The target is small ribosomal subunit protein uS17.

Target sequence: MTADRNMRRTVVGRVVSDKMDKTIVVLVETYKTHPLYGKRMKFSKKFKAHDENNTAKVGDIVEIMETRPLSKDKRFRLVRIVEEAVIV

Starting nanobody, numbered sequentially along its chain: DVQLVESGGGLVQPGGSLRLSCAASGFTFSDYTMGWFRQAPGKEREFIGAINIKGKPLWYAYSEKGRFTISRDNSKNTLYLQMNSLRPEDTAVYYCAASEDDGIFGYIWDYWGQGTLVTVSS

Predicted starting complex, target first:
């Protein structure tokens, strides 16, 4: 069996905006090693996701999944609110 | 080409235990955050937990804590999910996934296995 690169993308990230009706903004922050200097560089990307029932709040960790475009910038929908991650 | 192959699924009675494996190839396994997802019949695929490149697990704080344990063996390019105290609600297809991100607060999951079925039934 092989990995299926054509499966809908799933993103787990933090809600940074819940001000729009049925729409949340989810942030992914990651670090990548700079190829020339070898030091870690912070990268951020935001995703608009549909939240039909306005259930997610700023600060929540959520799972969103790629869907057909619902608007110009909204290409994801809320799957679930992931409870607080435990960092050990 | 990235390949993720899950194994170890099967039929188990409630209260039982099962260990899932995910064999990885086609990439440098130790550079990827790995995760487990599951999809029950009629439901969306849901995130279970992840383990970072240094072997630190990231989990739900509430529902799966204490029952499921994620681990990895970078020398064998293998991700594991140990599931204990299984319940009928745990019946699902379990998917291994990989992310290029080395993040604290988020991951984009682009690489997926084909899944292994776990059935918990009396």
């Amino acid at each position: 069996m092989t990995a299926d690169r054509n499966m809908r993308r799933t993103v787990v990230g933090r809600v940074v905006s819940d001000k729009m009706d049925k729409t949340i903004v989810v942030l992914v922050e990651t670090y990548k090693t700079h190829p020339l200097y070898g030091k870690r560089m912070k990268f951020s990307k935001k995703f608009k996701a549909h939240d039909e029932n306005n259930t997610a709040k700023v600060g929540d960790i959520v799972e969103i999944m790629e869907t057909r475009p619902l608007s110009k910038d909204k290409r994801f929908r809320l799957v679930r609110i992931v409870e607080e991650a435990v960092i050990v | 080409d990235v390949q993720l192959v899950e194994s170890g699924g099967g039929l188990v009675q409630p209260g039982g235990s099962l260990r899932l494996s995910c064999a990885a190839s086609g990439f440098t396994f130790s550079d990827y955050t790995m995760g487990w997802f599951r999809q029950a019949p009629g439901k969306e695929r849901e995130f279970i937990g992840a383990i970072n490149i240094k072997g630190k697990p990231l989990w739900y704080a509430y529902s799966e804590k204490g029952r499921f344990t994620i681990s990895r063996d970078n020398s064998k390019n293998t991700l594991y999910l140990q599931m204990n105290s299984l319940r009928p609600e745990d019946t699902a297809v379990y998917y291994c996934a990989a992310s290029e991100d080395d993040g604290i607060f988020g991951y984009i999951w682009d690489y997926w296995g084909q899944g292994t079925l776990v059935t918990v039934s009396s």

All structures and effects described here come from computation, and none was measured in an experiment.

What does Asp110Tyr do to the nanobody's CDR3 loop, where Asp110 forms a salt bridge with target Arg9?

Prediction: Computed binding goes down, and the starting design remains the parent, the best design so far. The mutant cannot be placed reliably on the target, but losing the negative charge opposite an arginine is a plausible cost.

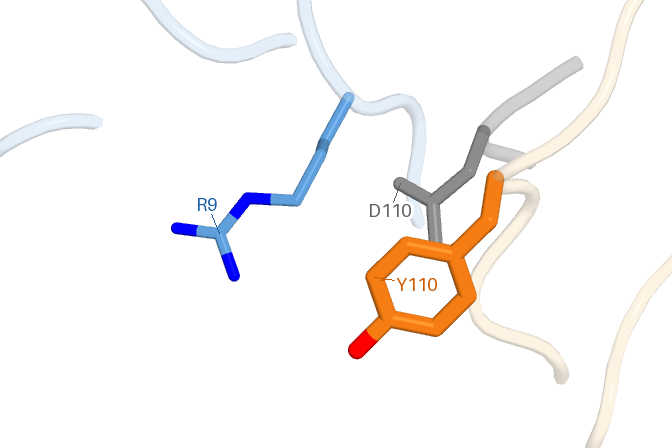
Asp110Tyr beside target Arg9, with the old side chain in gray, the new one in orange and target residues in blue. Only one of the repeated predictions is pictured each time, with dashes for its possible hydrogen bonds; a bond that most other predictions lack is treated as absent in the text.

What happens when Asp101Asn and Gly106Ile are combined in CDR3? Asp101 rests against target Thr30, while Gly106 grazes target Val12, Gly13, Val28 and Glu29.

Prediction: The pair is predicted to be deleterious. No dependable bound structure emerges, so the lost charge and the added bulk both remain possible causes.

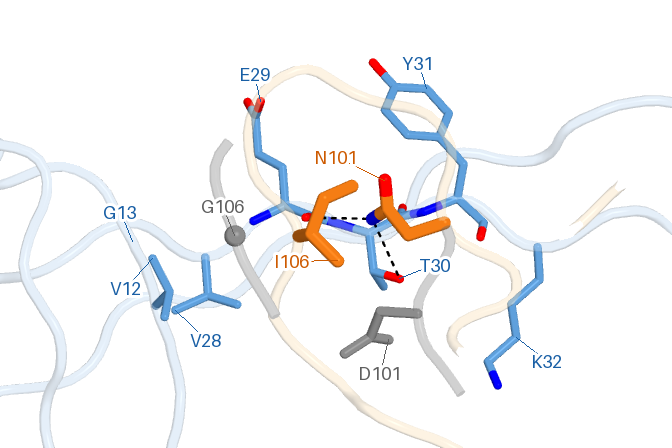
Asp101Asn and Gly106Ile with target Val12, Gly13 and Val28 through Lys32.

How does Gly106Ile fare alongside Lys56Phe in CDR2? Gly106 lies lightly against the target's strands, and Lys56 touches target Val88 and hydrogen-bonds to its backbone.

Prediction: Predicted binding is reduced, and the mutant's position is uncertain. Sharing Gly106Ile with the previous mutant makes that replacement a suspect, though neither pair isolates it.

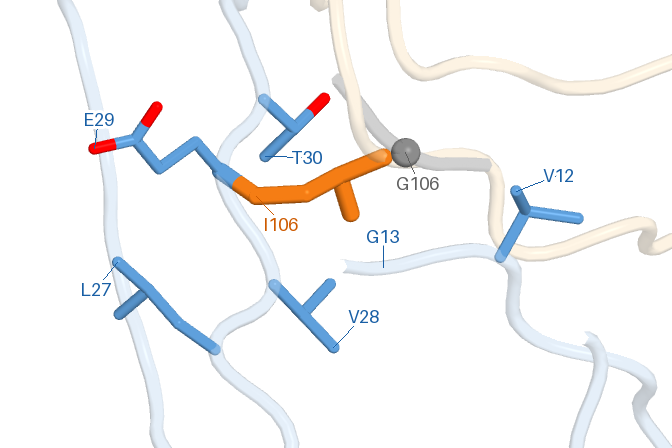
Gly106Ile with target Val12, Gly13 and Leu27 through Thr30.

What follows from Trp109Phe in CDR3, where the tryptophan both leans on target Thr10 and shares a backbone hydrogen bond with it?

Prediction: The modelled interface improves, and this mutant becomes the parent. Phe109 keeps the backbone bond but gives up the packing, while binder Ile104 gains contact with target Thr30. The smaller ring may let the loop settle more comfortably along the target.

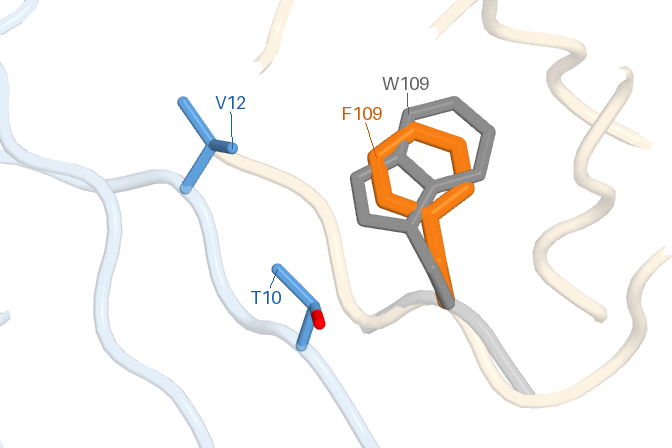
Trp109Phe near target Thr10 and Val12.

What is the effect of Asp101Trp together with the reversal Phe109Trp? In this parent, Asp101 touches target Thr30 and forms a salt bridge with target Lys32, and Phe109 bonds to the backbone of target Thr10.

Prediction: The combination is predicted to diminish binding. Trp101 spreads over target Val28, Glu29, Thr30 and Ser44, and Trp109 again leans on target Thr10, but binder Asp110 stops packing against target Arg9. Undoing a favorable replacement and losing a salt bridge may outweigh the extra contact.

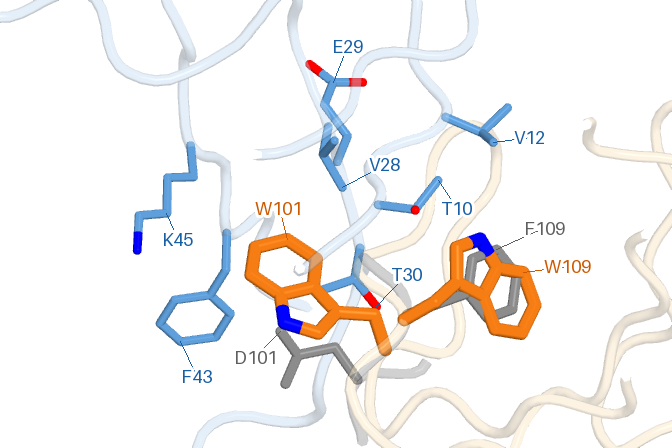
Asp101Trp and Phe109Trp among target residues including Thr10, Val28, Glu29 and Thr30.

How does CDR3 respond to Tyr107Leu, at a residue whose backbone pairs with that of target Val12?

Prediction: The modelled interface deteriorates. Leu107 preserves the pairing, but binder Ile104 loses its packing against target Glu29, Thr30 and Lys42. In this parent, the side chain at 107 seems to influence how the nearby loop lies.

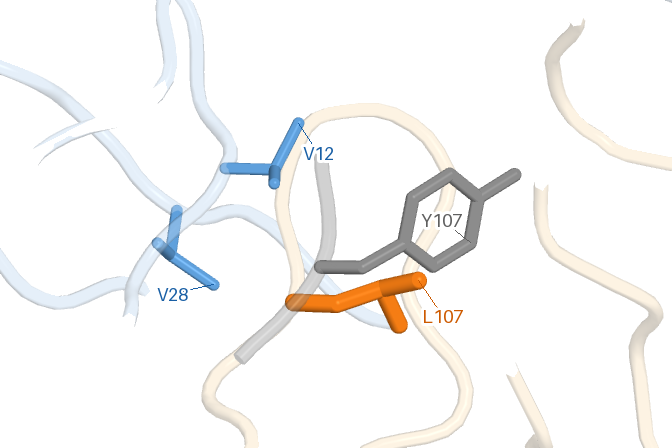
Tyr107Leu with target Val12 and Val28.

What comes of Gly106Asn plus Tyr111Glu in CDR3? Gly106 skims the target around Val12 and Val28, and Tyr111 lies against target Met1.

Prediction: Computed binding goes down sharply, with no trustworthy placement of the mutant. Crowding at 106 or the loss of an aromatic contact at 111 could be responsible.

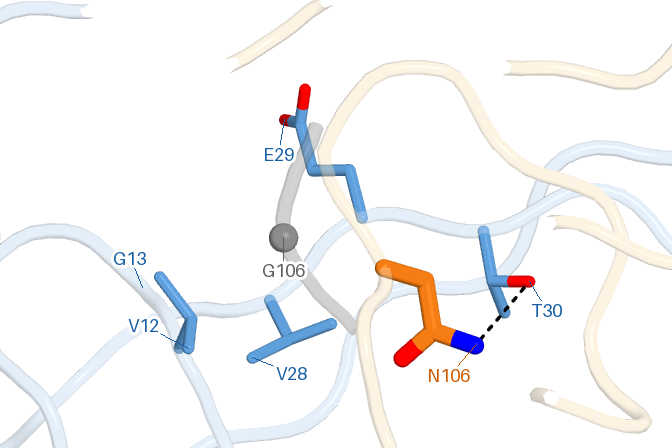
Gly106Asn with target Val12, Gly13 and Val28 through Thr30.

What if Ile53Arg in CDR2 accompanies Tyr107Leu? Ile53 has no consistent partner on the target, while Tyr107 bonds to the backbone of target Val12.

Prediction: These replacements are predicted to be deleterious. Arg53 sits near target Arg40, where the like charges probably repel. Leu107 keeps its backbone bond, but binder Ile104 and Asp110 lose packing against target Thr30 and Arg9, respectively. A new salt bridge from binder Glu64 to target Arg80 and a hydrogen bond from binder Gly103 to target Thr30 apparently do not compensate.

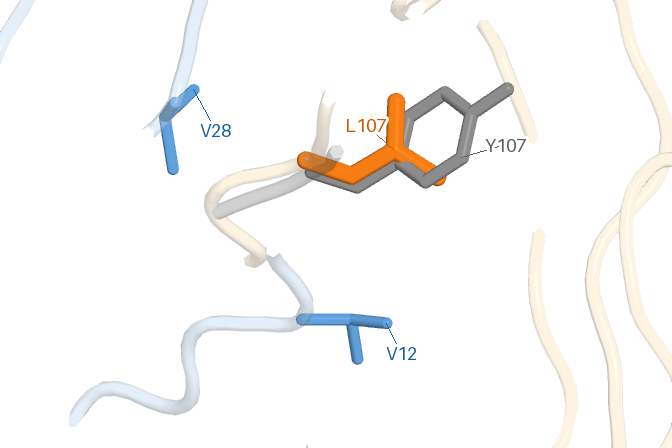
Tyr107Leu beside target Val12 and Val28.

What does Ile108Trp do where this CDR3 isoleucine nestles among target Arg9, Val11, Val28 and Phe47?

Prediction: Predicted binding is greatly reduced. There is no reliable structure to inspect, but this largely hydrophobic patch probably suits a compact aliphatic side chain better than a broad, rigid indole.

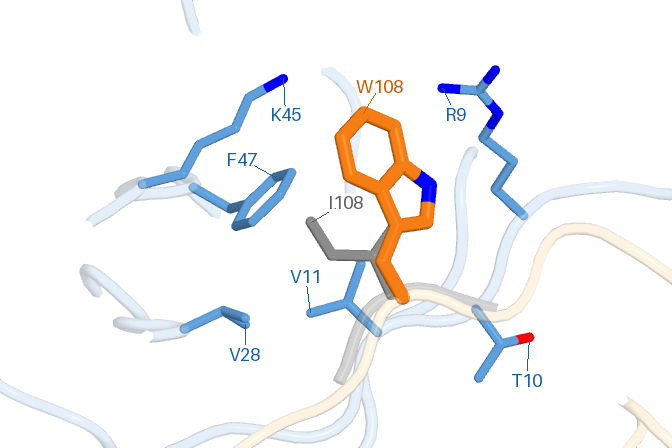
Ile108Trp among target residues including Arg9, Val11, Val28 and Phe47.

How do Asp101Gly and Ile104Ser affect CDR3? Asp101 touches target Thr30 and pairs with the charge of target Lys32. Ile104 contacts target Glu29, Thr30, Tyr31 and Lys42, with a backbone hydrogen bond to that glutamate.

Prediction: Computed binding goes up, and both replacements pass into the parent. The new residues only brush the target, yet binder Glu100 now packs against target Lys32, and binder Tyr107 against target Val12. Smaller side chains may help their neighbors fit, although neither replacement can be credited separately.

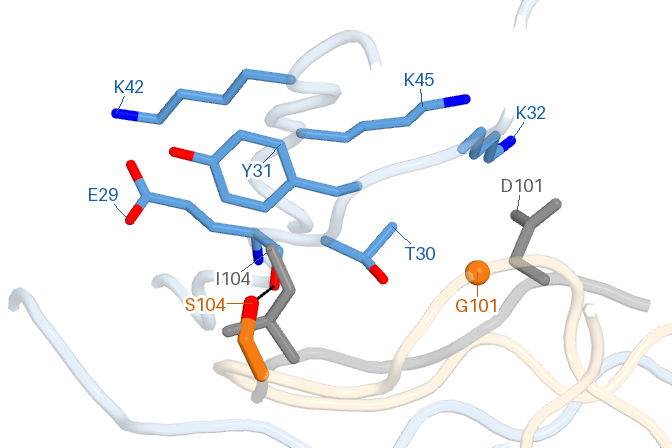
Ile104Ser and Asp101Gly with target Glu29 through Lys32, Lys42 and Lys45.

What results from Gly101Leu with Asp102Gly? Gly101 makes only glancing contact. Its CDR3 neighbor Asp102 hydrogen-bonds to target Thr30 and Tyr31 through both backbone and side chain, rests against that tyrosine and forms a salt bridge with target Arg40.

Prediction: The modelled interface deteriorates markedly. Leu101 reaches target Thr30, but Gly102 retains only a backbone bond to that threonine, and the packing just gained by binder Glu100 and Tyr107 disappears. Dismantling the aspartate's polar network is a likely contributor.

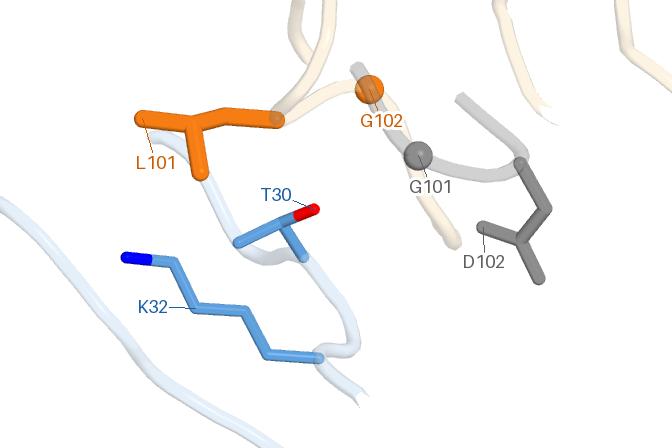
Asp102Gly and Gly101Leu near target Thr30 and Lys32, with the parent laid onto the mutant's pose.

What happens when Phe105Gly joins Tyr107Leu in CDR3? Phe105 lies across target Arg14, Leu27 and Glu29 and bonds to the glutamate's backbone. Tyr107 has both packing and a backbone bond with target Val12.

Prediction: The pair is predicted to boost binding, and the mutant becomes the parent. Both backbone bonds survive, Leu107 packs against target Val12, and binder Ile108 gains contact with target Phe43. Shedding the rings may let the loop seat better. Tyr107Leu alone is unfavorable in an earlier parent, so either its effect depends on its neighbors or Phe105Gly outweighs it.

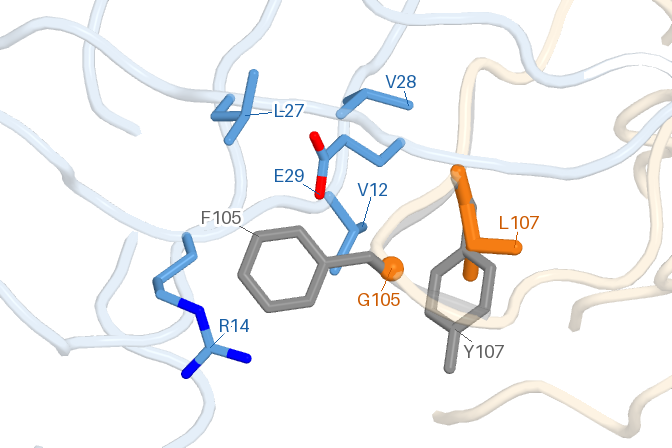
Tyr107Leu and Phe105Gly with target Val12, Arg14 and Leu27 through Glu29.

How does this parent take Lys56Ser and Gly101Ser? Lys56 now has no lasting target contact, and Gly101 just brushes target Thr30, Tyr31 and Lys32.

Prediction: Predicted binding is reduced. Ser56 also lacks a steady partner, Ser101 packs against target Thr30, and binder Ile108 gains contact with target Arg9. Binder Leu107, however, loses its packing with target Val12, perhaps because even a small side chain at 101 shifts the loop.

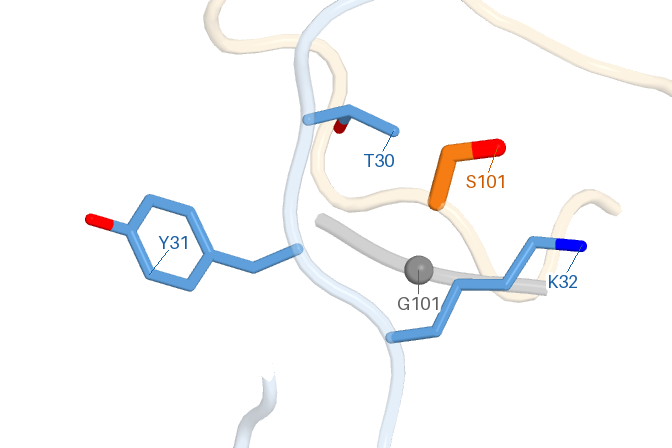
Gly101Ser beside target Thr30, Tyr31 and Lys32.

What do Gly101Met and Phe109Lys do together? Gly101 skirts target Thr30 through Lys32, and Phe109 pairs with the backbone of target Thr10.

Prediction: They are predicted to be strongly deleterious, and the bound arrangement is unresolved. Methionine may crowd the loop, and lysine would bring a positive charge near a target segment rich in arginine.

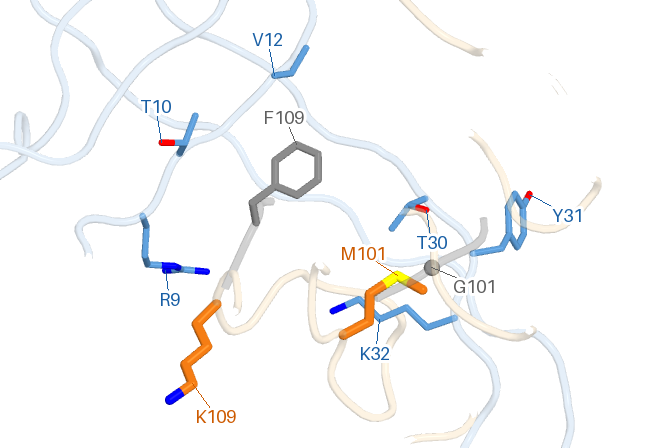
Gly101Met and Phe109Lys laid onto the parent's pose, with target Arg9, Thr10, Val12 and Thr30 through Lys32.

What is the effect of Gly101Asp with Gly105Asn? Gly101 lightly touches the target around Thr30, and Gly105 holds target Glu29 backbone to backbone.

Prediction: Computed binding goes down steeply. Asp101 packs against target Thr30, and Asn105 adds packing and a hydrogen bond to target Glu29. Meanwhile, binder Asp102 loses hydrogen bonds to target Thr30 and Tyr31, and binder Glu100 no longer rests on target Lys32. The new contacts seem to come at the expense of more valuable ones.

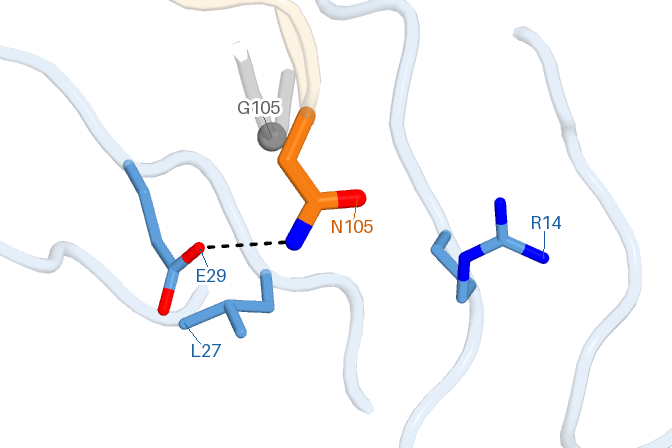
Gly105Asn with target Arg14, Leu27 and Glu29.

What does Gly106Ile do by itself, where the glycine grazes target Val12, Gly13 and Val28 through Thr30?

Prediction: It is predicted to diminish binding substantially. Ile106 packs against target Val28 and bonds to the backbone of target Glu29, but binder Ile108 loses contact with target Phe43. Glycine's small size or backbone freedom probably matters here, which fits every mutant tried with isoleucine or asparagine at this position.

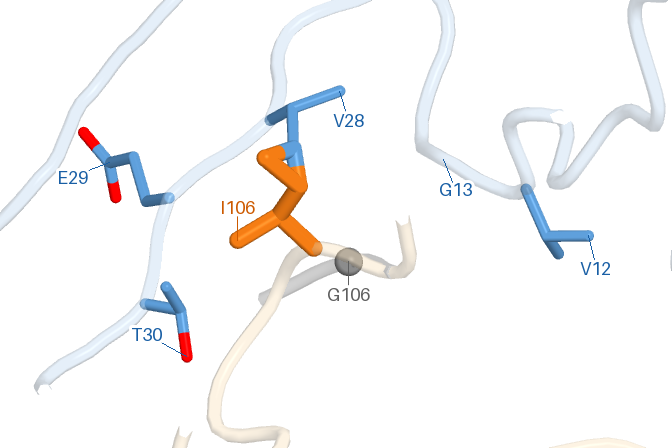
Gly106Ile alongside target Val12, Gly13 and Val28 through Thr30.

How does Gly101Ser fare with Gly105Tyr? The first glycine makes faint contact around target Tyr31, and the second bonds to the backbone of target Glu29.

Prediction: The modelled interface deteriorates severely. Ser101 hardly engages the target, and Tyr105 covers target Val16, Leu27 and Glu29 but forfeits the backbone bond. Binder Asp102 loses its backbone pairing with target Tyr31 and its salt bridge to target Arg40, and binder Glu100 loses packing with target Lys32. Filling these glycine positions again appears to pull Asp102 out of place.

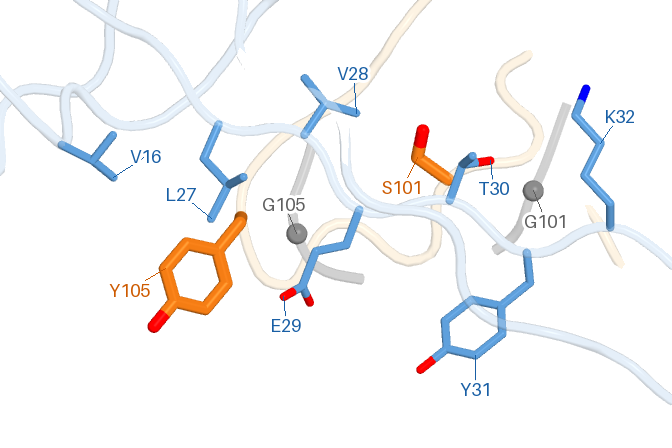
Gly105Tyr and Gly101Ser with target Val16 and Leu27 through Lys32.

What follows from Asp102Met and Ser104Tyr? Asp102 makes its polar network with target Thr30, Tyr31 and Arg40, while Ser104 only skims target Glu29 through Tyr31.

Prediction: Predicted binding is much reduced, so the parent stands. Met102 keeps the bonds made by its backbone but lacks the side-chain hydrogen bonds and salt bridge. Tyr104 packs against target Glu29 and Tyr31 and bonds to the glutamate's backbone, while binder Leu107 loses packing with target Val12. The missing carboxylate, the renewed bulk at 104, or both could explain the decline.

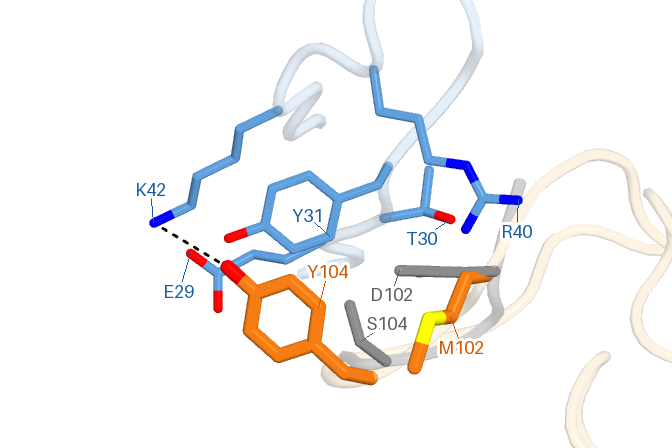
Asp102Met and Ser104Tyr with target Glu29 through Tyr31, Arg40 and Lys42.

The best design overall carries Asp101Gly, Ile104Ser, Phe105Gly, Tyr107Leu and Trp109Phe. Its predicted binding is greatly improved over the start, and its interface is modelled with moderate confidence.

Best design: DVQLVESGGGLVQPGGSLRLSCAASGFTFSDYTMGWFRQAPGKEREFIGAINIKGKPLWYAYSEKGRFTISRDNSKNTLYLQMNSLRPEDTAVYYCAASEGDGSGGLIFDYWGQGTLVTVSS

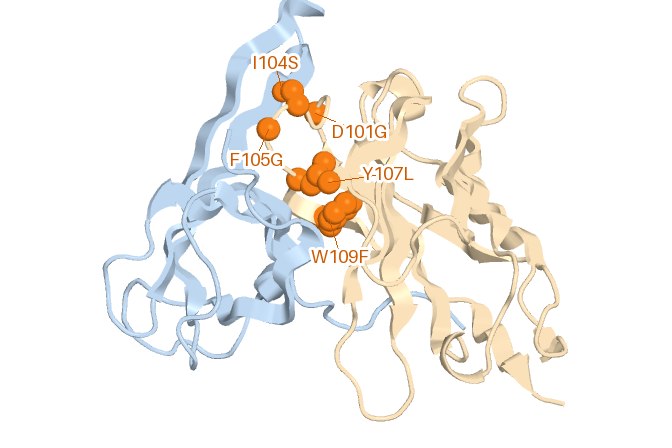
The whole final complex, with the target in pale blue, the binder in pale orange and side chains that differ from the start as orange spheres.

Against this target, the predictions favor a CDR3 that lies along the target's strands and holds them through its backbone. Binder positions 102, 103, 105, 107 and 109 hydrogen-bond in this way to target Tyr31, Thr30, Glu29, Val12 and Thr10, respectively. The favored side chains are aspartates at binder 102 and 110, facing target Arg40 and Arg9, and a compact hydrophobic isoleucine at 108, against target Val11, Val28, Phe43 and Phe47. Phenylalanine is preferred to tryptophan at binder 109, while leucine at 107 appears in an improved design only with a slimmed-down loop.

Untested positions supply further contacts in the model. Binder Glu44 and Glu46 form salt bridges with target Arg77 and Arg80, and the binder's aromatic Phe37, Phe47, Trp59 and Trp112 cover a surface that includes target Met7, Thr10, Val12, Ile61 and Val82.

Between the CDR3 anchors, the predictions favor small residues: glycine at binder 101, 105 and 106, and serine at 104, though only 106 is tested alone. They disfavor enlarging these positions, putting tryptophan at 108, removing the anchoring aspartates or adding positive charge near the target's arginines. A larger side chain often gains contacts of its own here while costing its neighbors theirs, so each replacement is best judged by how the whole loop fits.